Client: The target is a DUF3892 domain-containing protein from Halorubrum, possibly just one domain of it, and the binder is a nanobody. Where do they meet?

Target: MPNPDYVITEVSYDNDHSRITHVKRAVYDDSENTFGSESVTSRQTVVNSIESGDEYYTVPPDGNGGYTWGDSVDVVNINGEKFIRTDGNRVRGDNLGELPEF

Starting nanobody: QVQLQESGGGLVQAGGSLRLSCTYSGQTYGILAIGWFRQAPGKERETVATIFSLGGRTQYADAVKGRFTISRDNAKDTVYLEMNSLKPEDTAVYYCASSTFGSGLDDYDNWGQGTQVTVSS

Modelled complex:
Amino acid sequence: MPNPDYVITEVSYDNDHSRITHVKRAVYDDSENTFGSESVTSRQTVVNSIESGDEYYTVPPDGNGGYTWGDSVDVVNINGEKFIRTDGNRVRGDNLGELPEF
Amino acid sequence: QVQLQESGGGLVQAGGSLRLSCTYSGQTYGILAIGWFRQAPGKERETVATIFSLGGRTQYADAVKGRFTISRDNAKDTVYLEMNSLKPEDTAVYYCASSTFGSGLDDYDNWGQGTQVTVSS
Repeated sequence: MPNPDYVITEVSYDNDHSRITHVKRAVYDDSENTFGSESVTSRQTVVNSIESGDEYYTVPPDGNGGYTWGDSVDVVNINGEKFIRTDGNRVRGDNLGELPEF
Repeated sequence: QVQLQESGGGLVQAGGSLRLSCTYSGQTYGILAIGWFRQAPGKERETVATIFSLGGRTQYADAVKGRFTISRDNAKDTVYLEMNSLKPEDTAVYYCASSTFGSGLDDYDNWGQGTQVTVSS
């Protein structure tokens, strides 16, 4: 079972859909089995958080008013430029899958 | 694997109140939803109320809205169902269950043994 430090529920992309500007994330508290309040968080904060060892998962809607576990989020480095992706593809662009956009 | 145990069922007069408890133990990380369900004789099991791990959001079946409240006390590893203004049609075995997959009825893989609630007229 996933046991991340944070979950991402929503994403904001730029006009080209190649770069995330912000996400909505929440702290995952595995001891309480709860998520904290969602907060809008910049792309750079997410990159720094992952690189410091924090684990992130996406949690897309389940179609029943709740959520399901998505995928782990990684930082992909291509020629010194960093991207955040769940699919592991070495493509110059961010991609967090099928999350709602804000 | 999570273990669930219901308590608090019993016999109550119509218009009365009960509080059910669902104590959970074991491996609890990864749970996305905990719910209360009920099954009356000859009927299919139905969702009563759900509490989600994200934001503490709750949902209720239409038949119980305004009468029942689901809540969580993390310090006690317990989810409650406060049932007020009980009606004879609320008579059923009540179950708690948890899910790591989603919140549809078929997504719940860990179930308690159930507690009987009987509402007399």

Consultant: The site spans the target's N-terminus, the strands and turn from A26 to F35, and the loop from V59 to W69. Numbering is sequential along each chain, not by antibody convention. No design here has been made or tested; structures and binding effects are all predictions.

Client: The first step is F101E/G104R, in the nanobody's CDR3. What happens?

Consultant: Predicted binding is improved, so this becomes the running best. Where glycine hardly reached target N64, R104 lies against it and hydrogen-bonds to the target's G63 backbone. E101 loses the backbone bond that phenylalanine made to target T68. Arginine's reach may help, but the replacements aren't separated.

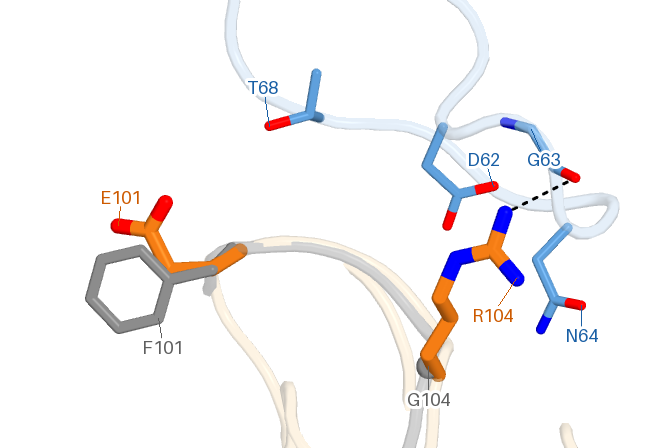
F101E/G104R near target D62, G63, N64 and T68, with old side chains gray, new ones orange and target residues blue. Here and below, any dashes link polar atoms that lie close in one sampled model; the text follows the consensus of the predictions, so the two can differ.

Client: What about F52S/S103T on top of that?

Consultant: Predicted binding is greatly reduced, with no reliable pose. In the running best, CDR2's F52 covers target G65 and G66, while CDR3's S103 hydrogen-bonds to target D62 and N64. Losing the ring or crowding the serine's place could be responsible.

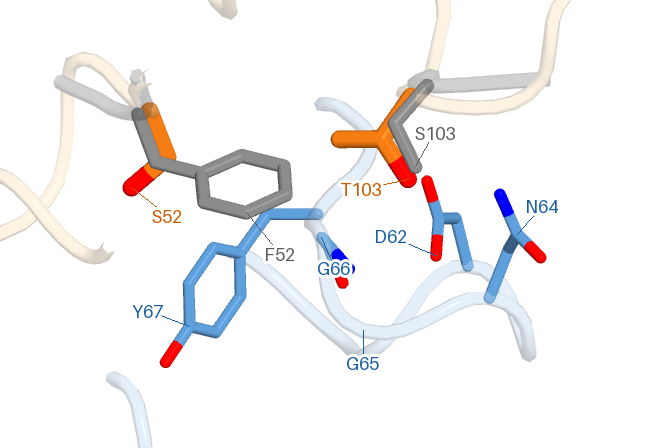
F52S/S103T laid onto the earlier pose, beside target D62 and N64 to Y67.

Client: And S53P, in CDR2?

Consultant: It is predicted to bind more tightly, and is carried forward. Serine hydrogen-bonded to the target's backbone at N33 and F35; proline gives that up but still rests on F35. Binder L32 gains contact with target Y67, and binder L54 with target V59. Proline may stiffen the loop in a shape that seats those leucines better.

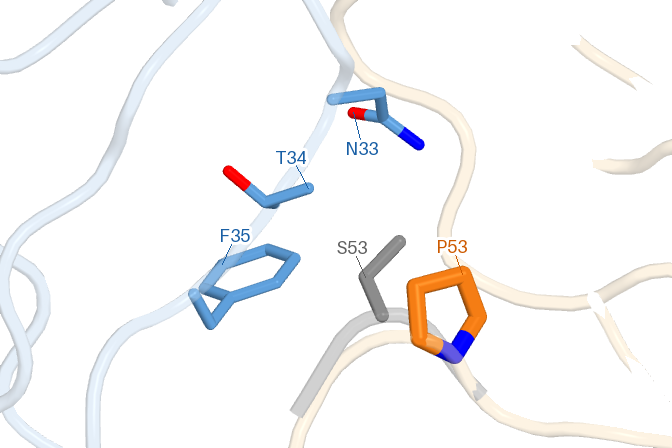
S53P beside target N33, T34 and F35.

Client: How does L54F/S103G fare?

Consultant: It is predicted to destabilize the complex severely, leaving the pose uncertain. CDR2's L54 sat among target T9, F35, V59 and Y67, where a ring may be too bulky. Glycine also removes the hydroxyl that binder S103 offered target D62 and N64, so either could matter.

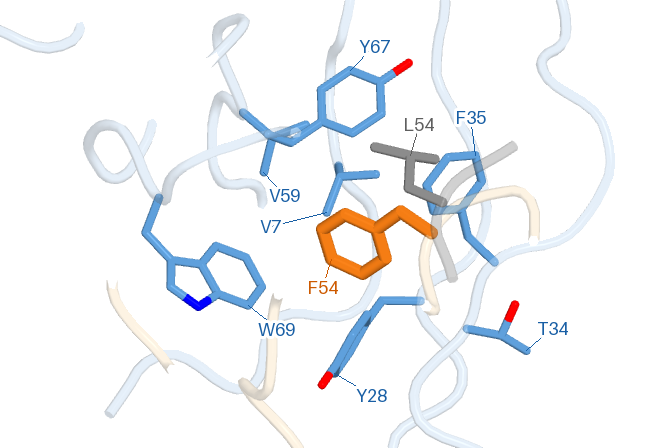
L54F among target residues including F35, V59 and Y67.

Client: P53N/T100N?

Consultant: That variant is predicted to bind far more weakly, and it docks differently. Instead of proline's packing on target F35, N53 hydrogen-bonds to target T34, F35 and Y67. In CDR3, position 100 leaves target M1. The new bonds belong to another pose and apparently don't compensate.

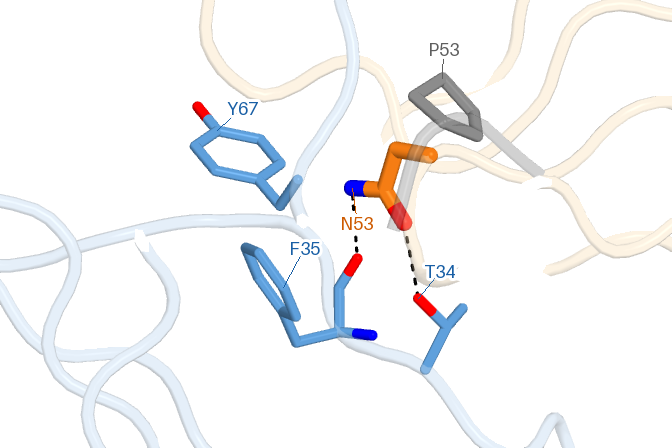
P53N near target T34, F35 and Y67, with the old binder laid onto the new pose.

Client: What does T28I/R104Y do?

Consultant: The pair is predicted to stabilize the complex, making it the running best. In CDR1, threonine only brushed target N33, whereas the larger, nonpolar I28 packs against target E32 and N33. Binder Y104 lies on target G63 and N64, keeping arginine's bond to the G63 backbone but not its bond to D62.

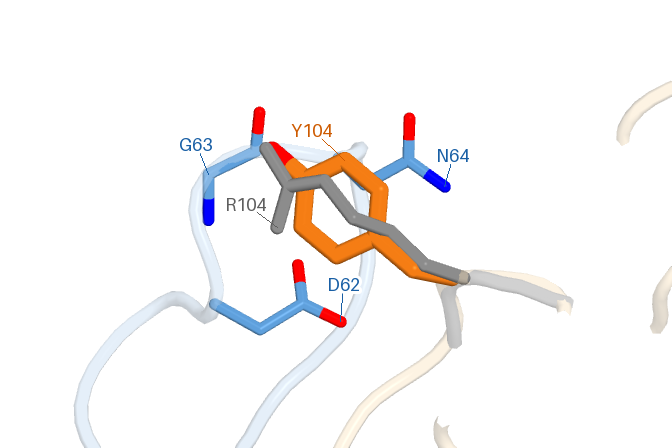
R104Y beside target D62, G63 and N64.

Client: Next is G30I/L32V, both in CDR1.

Consultant: Predicted binding drops sharply. Binder G30 made backbone hydrogen bonds to target Y28, N33 and W69; isoleucine loses them and leans on target M1. Binder L32 nestled among target F35, V59, Y67, T68 and W69, but valine only grazes the last three.

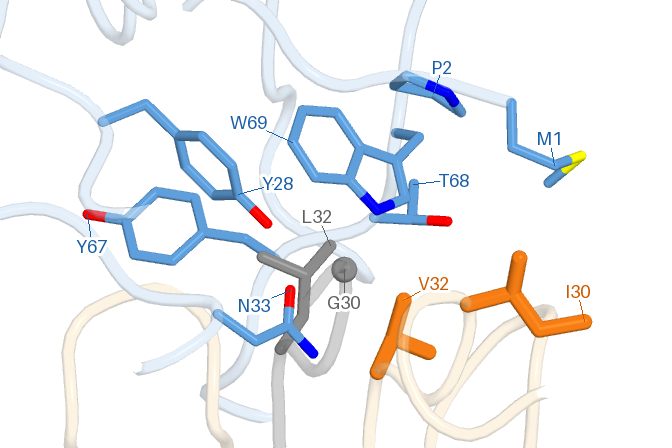
G30I/L32V near target M1, Y28, N33 and Y67 to W69.

Client: And L32V alone?

Consultant: It too is predicted to bind much more weakly. Valine again skims the largely hydrophobic patch that leucine packed into, and binder G30 loses its bond to target Y28. Being a carbon shorter and branched near the backbone, valine probably cannot fill the space.

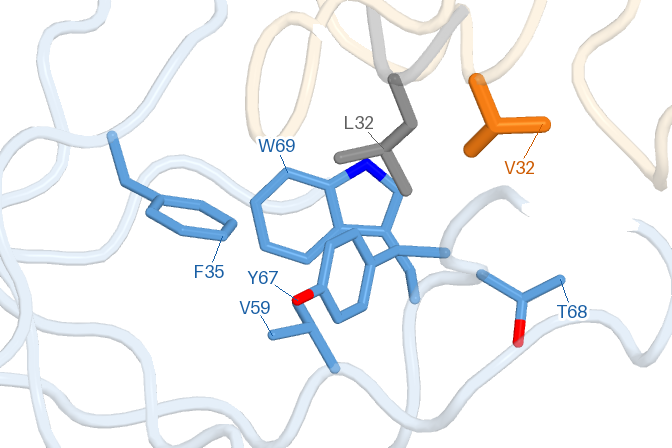
L32V facing target F35, V59, Y67, T68 and W69.

Client: What about G30R?

Consultant: It is predicted to destabilize the complex greatly, and no dependable pose emerges. Glycine presumably lets the binder's backbone approach target Y28, N33 and W69 closely, leaving no room for arginine.

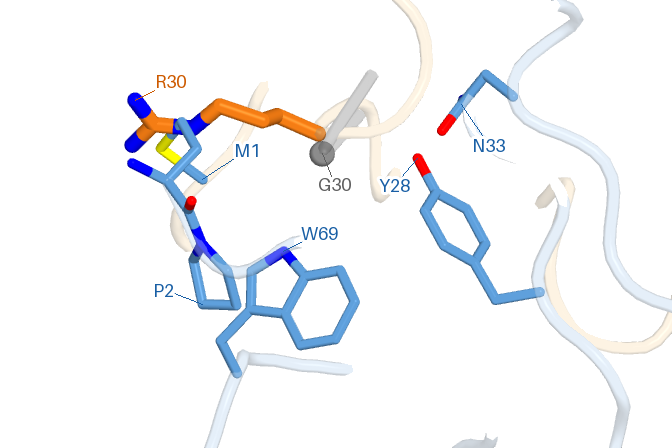
G30R laid onto the earlier pose, near target Y28, N33 and W69.

Client: I28T/G30A?

Consultant: Predicted binding is reduced. Threonine keeps no steady hold on the target, unlike isoleucine. Binder A30 retains the backbone bond to target Y28 and packs against Y28, F35 and W69, but loses the bonds to N33 and W69. A methyl group seems to fit, though its own cost is unclear.

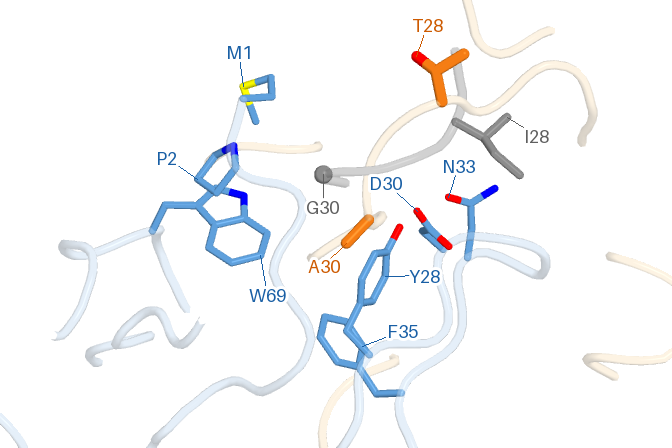
I28T/G30A near target Y28, D30, N33, F35 and W69.

Client: What comes of G30L/L32I?

Consultant: A large loss of predicted binding. Binder L30 trades glycine's backbone bonds for contact with target M1, and of leucine's patch, binder I32 packs against only target T68. Isoleucine is leucine's size, so shape may matter, but the change at 30 could equally displace the loop.

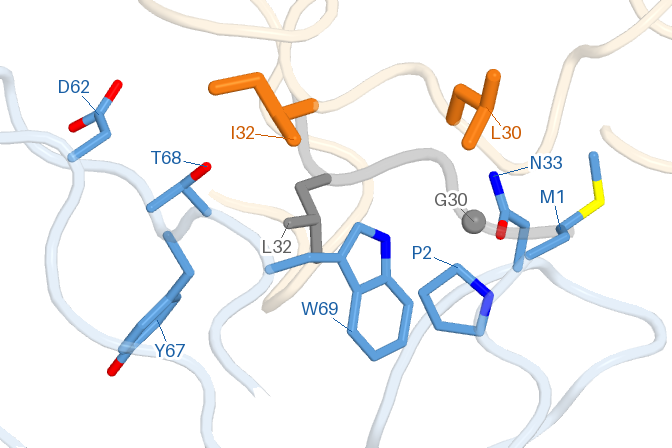
G30L/L32I near target M1, N33 and Y67 to W69.

Client: And I28T/P53A?

Consultant: This pair is predicted to bind far more weakly. Binder T28 only brushes the target's turn, and binder G30 and I31 lose their backbone bonds to target N33. Alanine keeps proline's contact with target F35 and adds a backbone bond there, but lacks the ring that may hold CDR2 in shape.

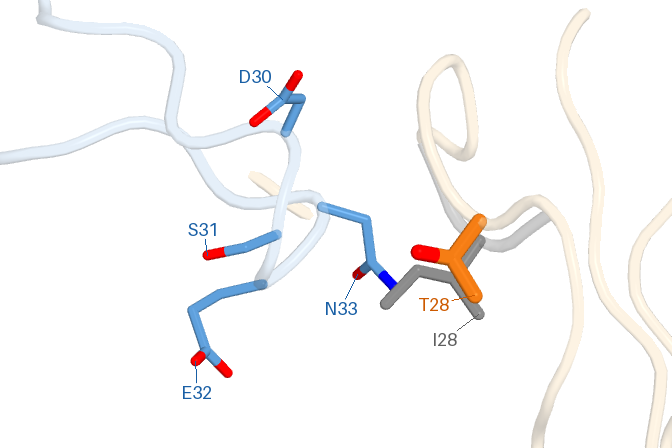
I28T beside target D30, S31, E32 and N33.

Client: How about Q27Y/L54I?

Consultant: Predicted binding is reduced. CDR1's Q27 scarcely met target M1, and tyrosine finds no stable partner. Binder I54 still contacts target F35, V59 and Y67 but loses T9. Poorer filling of that pocket is a plausible cause, though it isn't isolated.

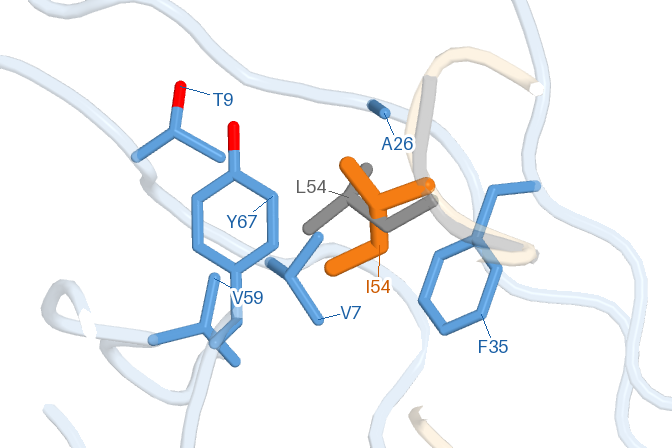
L54I among target residues including T9, F35, V59 and Y67.

Client: What if arginine returns, with Y104R?

Consultant: Predicted binding is essentially unchanged, and tyrosine stays. Both side chains lie on target N64 and bond to the G63 backbone; arginine adds a bond to the D62 backbone but packs less on G63. This suggests the gain from T28I/R104Y came mainly from isoleucine.

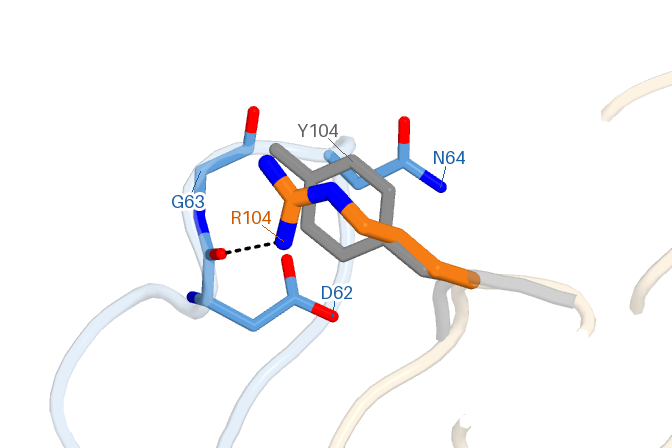
Y104R beside target D62, G63 and N64.

Client: R57K, in CDR2?

Consultant: It is predicted to bind about as tightly, so the running best stands. Arginine hydrogen-bonds to target Y67 and the G65 backbone, while lysine barely reaches either. Those bonds seem to contribute little.

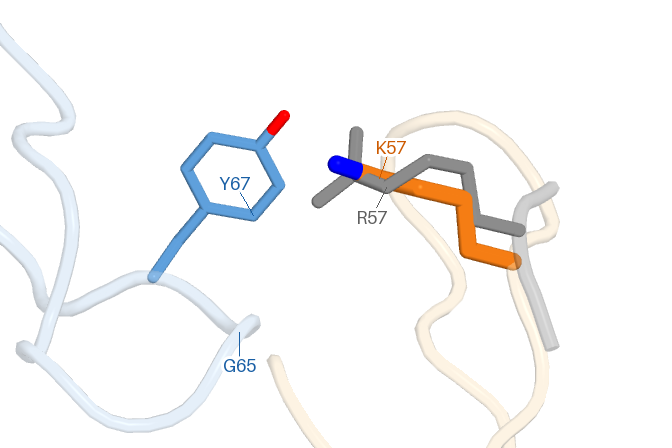
R57K near target G65 and Y67.

Client: And S103R?

Consultant: Predicted binding falls steeply, without a trustworthy pose. Binder S103 bonds to target D62 and N64 through both backbone and side chain. Although arginine could in principle pair with aspartate, this spot appears to need serine's small size and hydroxyl.

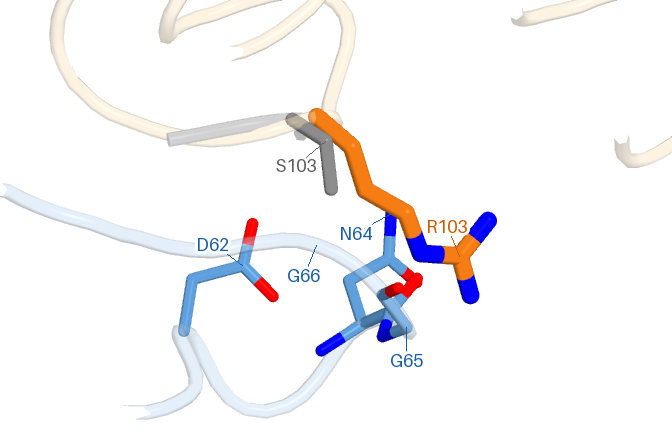
S103R laid onto the earlier pose, near target D62 and N64 to G66.

Client: What about G30V/F52S?

Consultant: The pair is predicted to destabilize the complex severely, and the pose is unresolved. Valine adds bulk where the binder's backbone met target Y28, N33 and W69, and serine removes the ring covering target G65 and G66. Their shares can't be told apart.

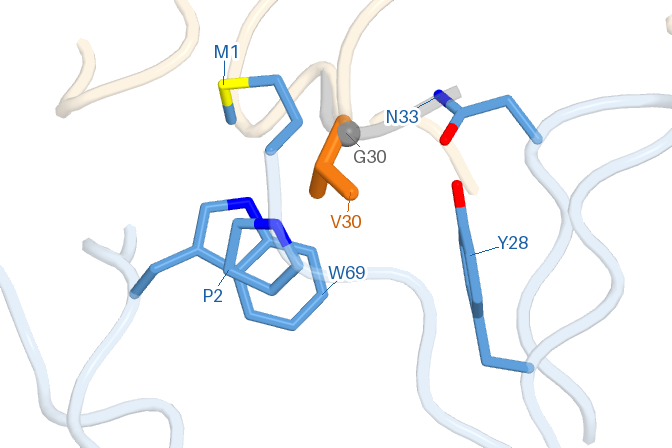
G30V laid onto the earlier pose, near target Y28, N33 and W69.

Client: Which design is best overall?

Consultant: The one carrying T28I/S53P/F101E/G104Y. It is predicted to bind far more tightly than the starting nanobody, with a confidently modelled interface.

Final nanobody: QVQLQESGGGLVQAGGSLRLSCTYSGQIYGILAIGWFRQAPGKERETVATIFPLGGRTQYADAVKGRFTISRDNAKDTVYLEMNSLKPEDTAVYYCASSTEGSYLDDYDNWGQGTQVTVSS

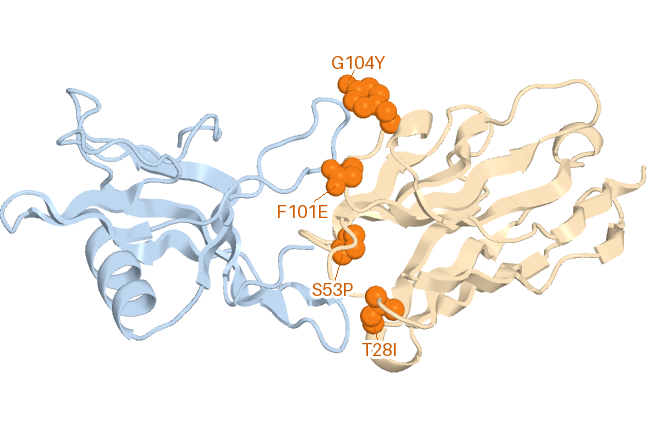
The final complex, target pale blue and binder pale orange, with side chains that differ from the start as orange spheres.

Client: So what does this target want from a binder?

Consultant: The predictions favor a close fit at three binder positions: glycine at 30, bringing the backbone against target Y28, N33 and W69; leucine at 32, filling the patch around target F35, Y67 and W69; and serine at 103, bonding to target D62 and N64. Avoid bulk at 30 or 103 and a shorter side chain at 32.

They also favor proline at binder position 53, against target F35, and probably isoleucine at 28, against target E32 and N33. Binder F52 and L54 look worth keeping for their packing, though neither was changed alone. There is more freedom at binder position 104, where tyrosine and arginine serve alike, and at 57, which accepts arginine or lysine.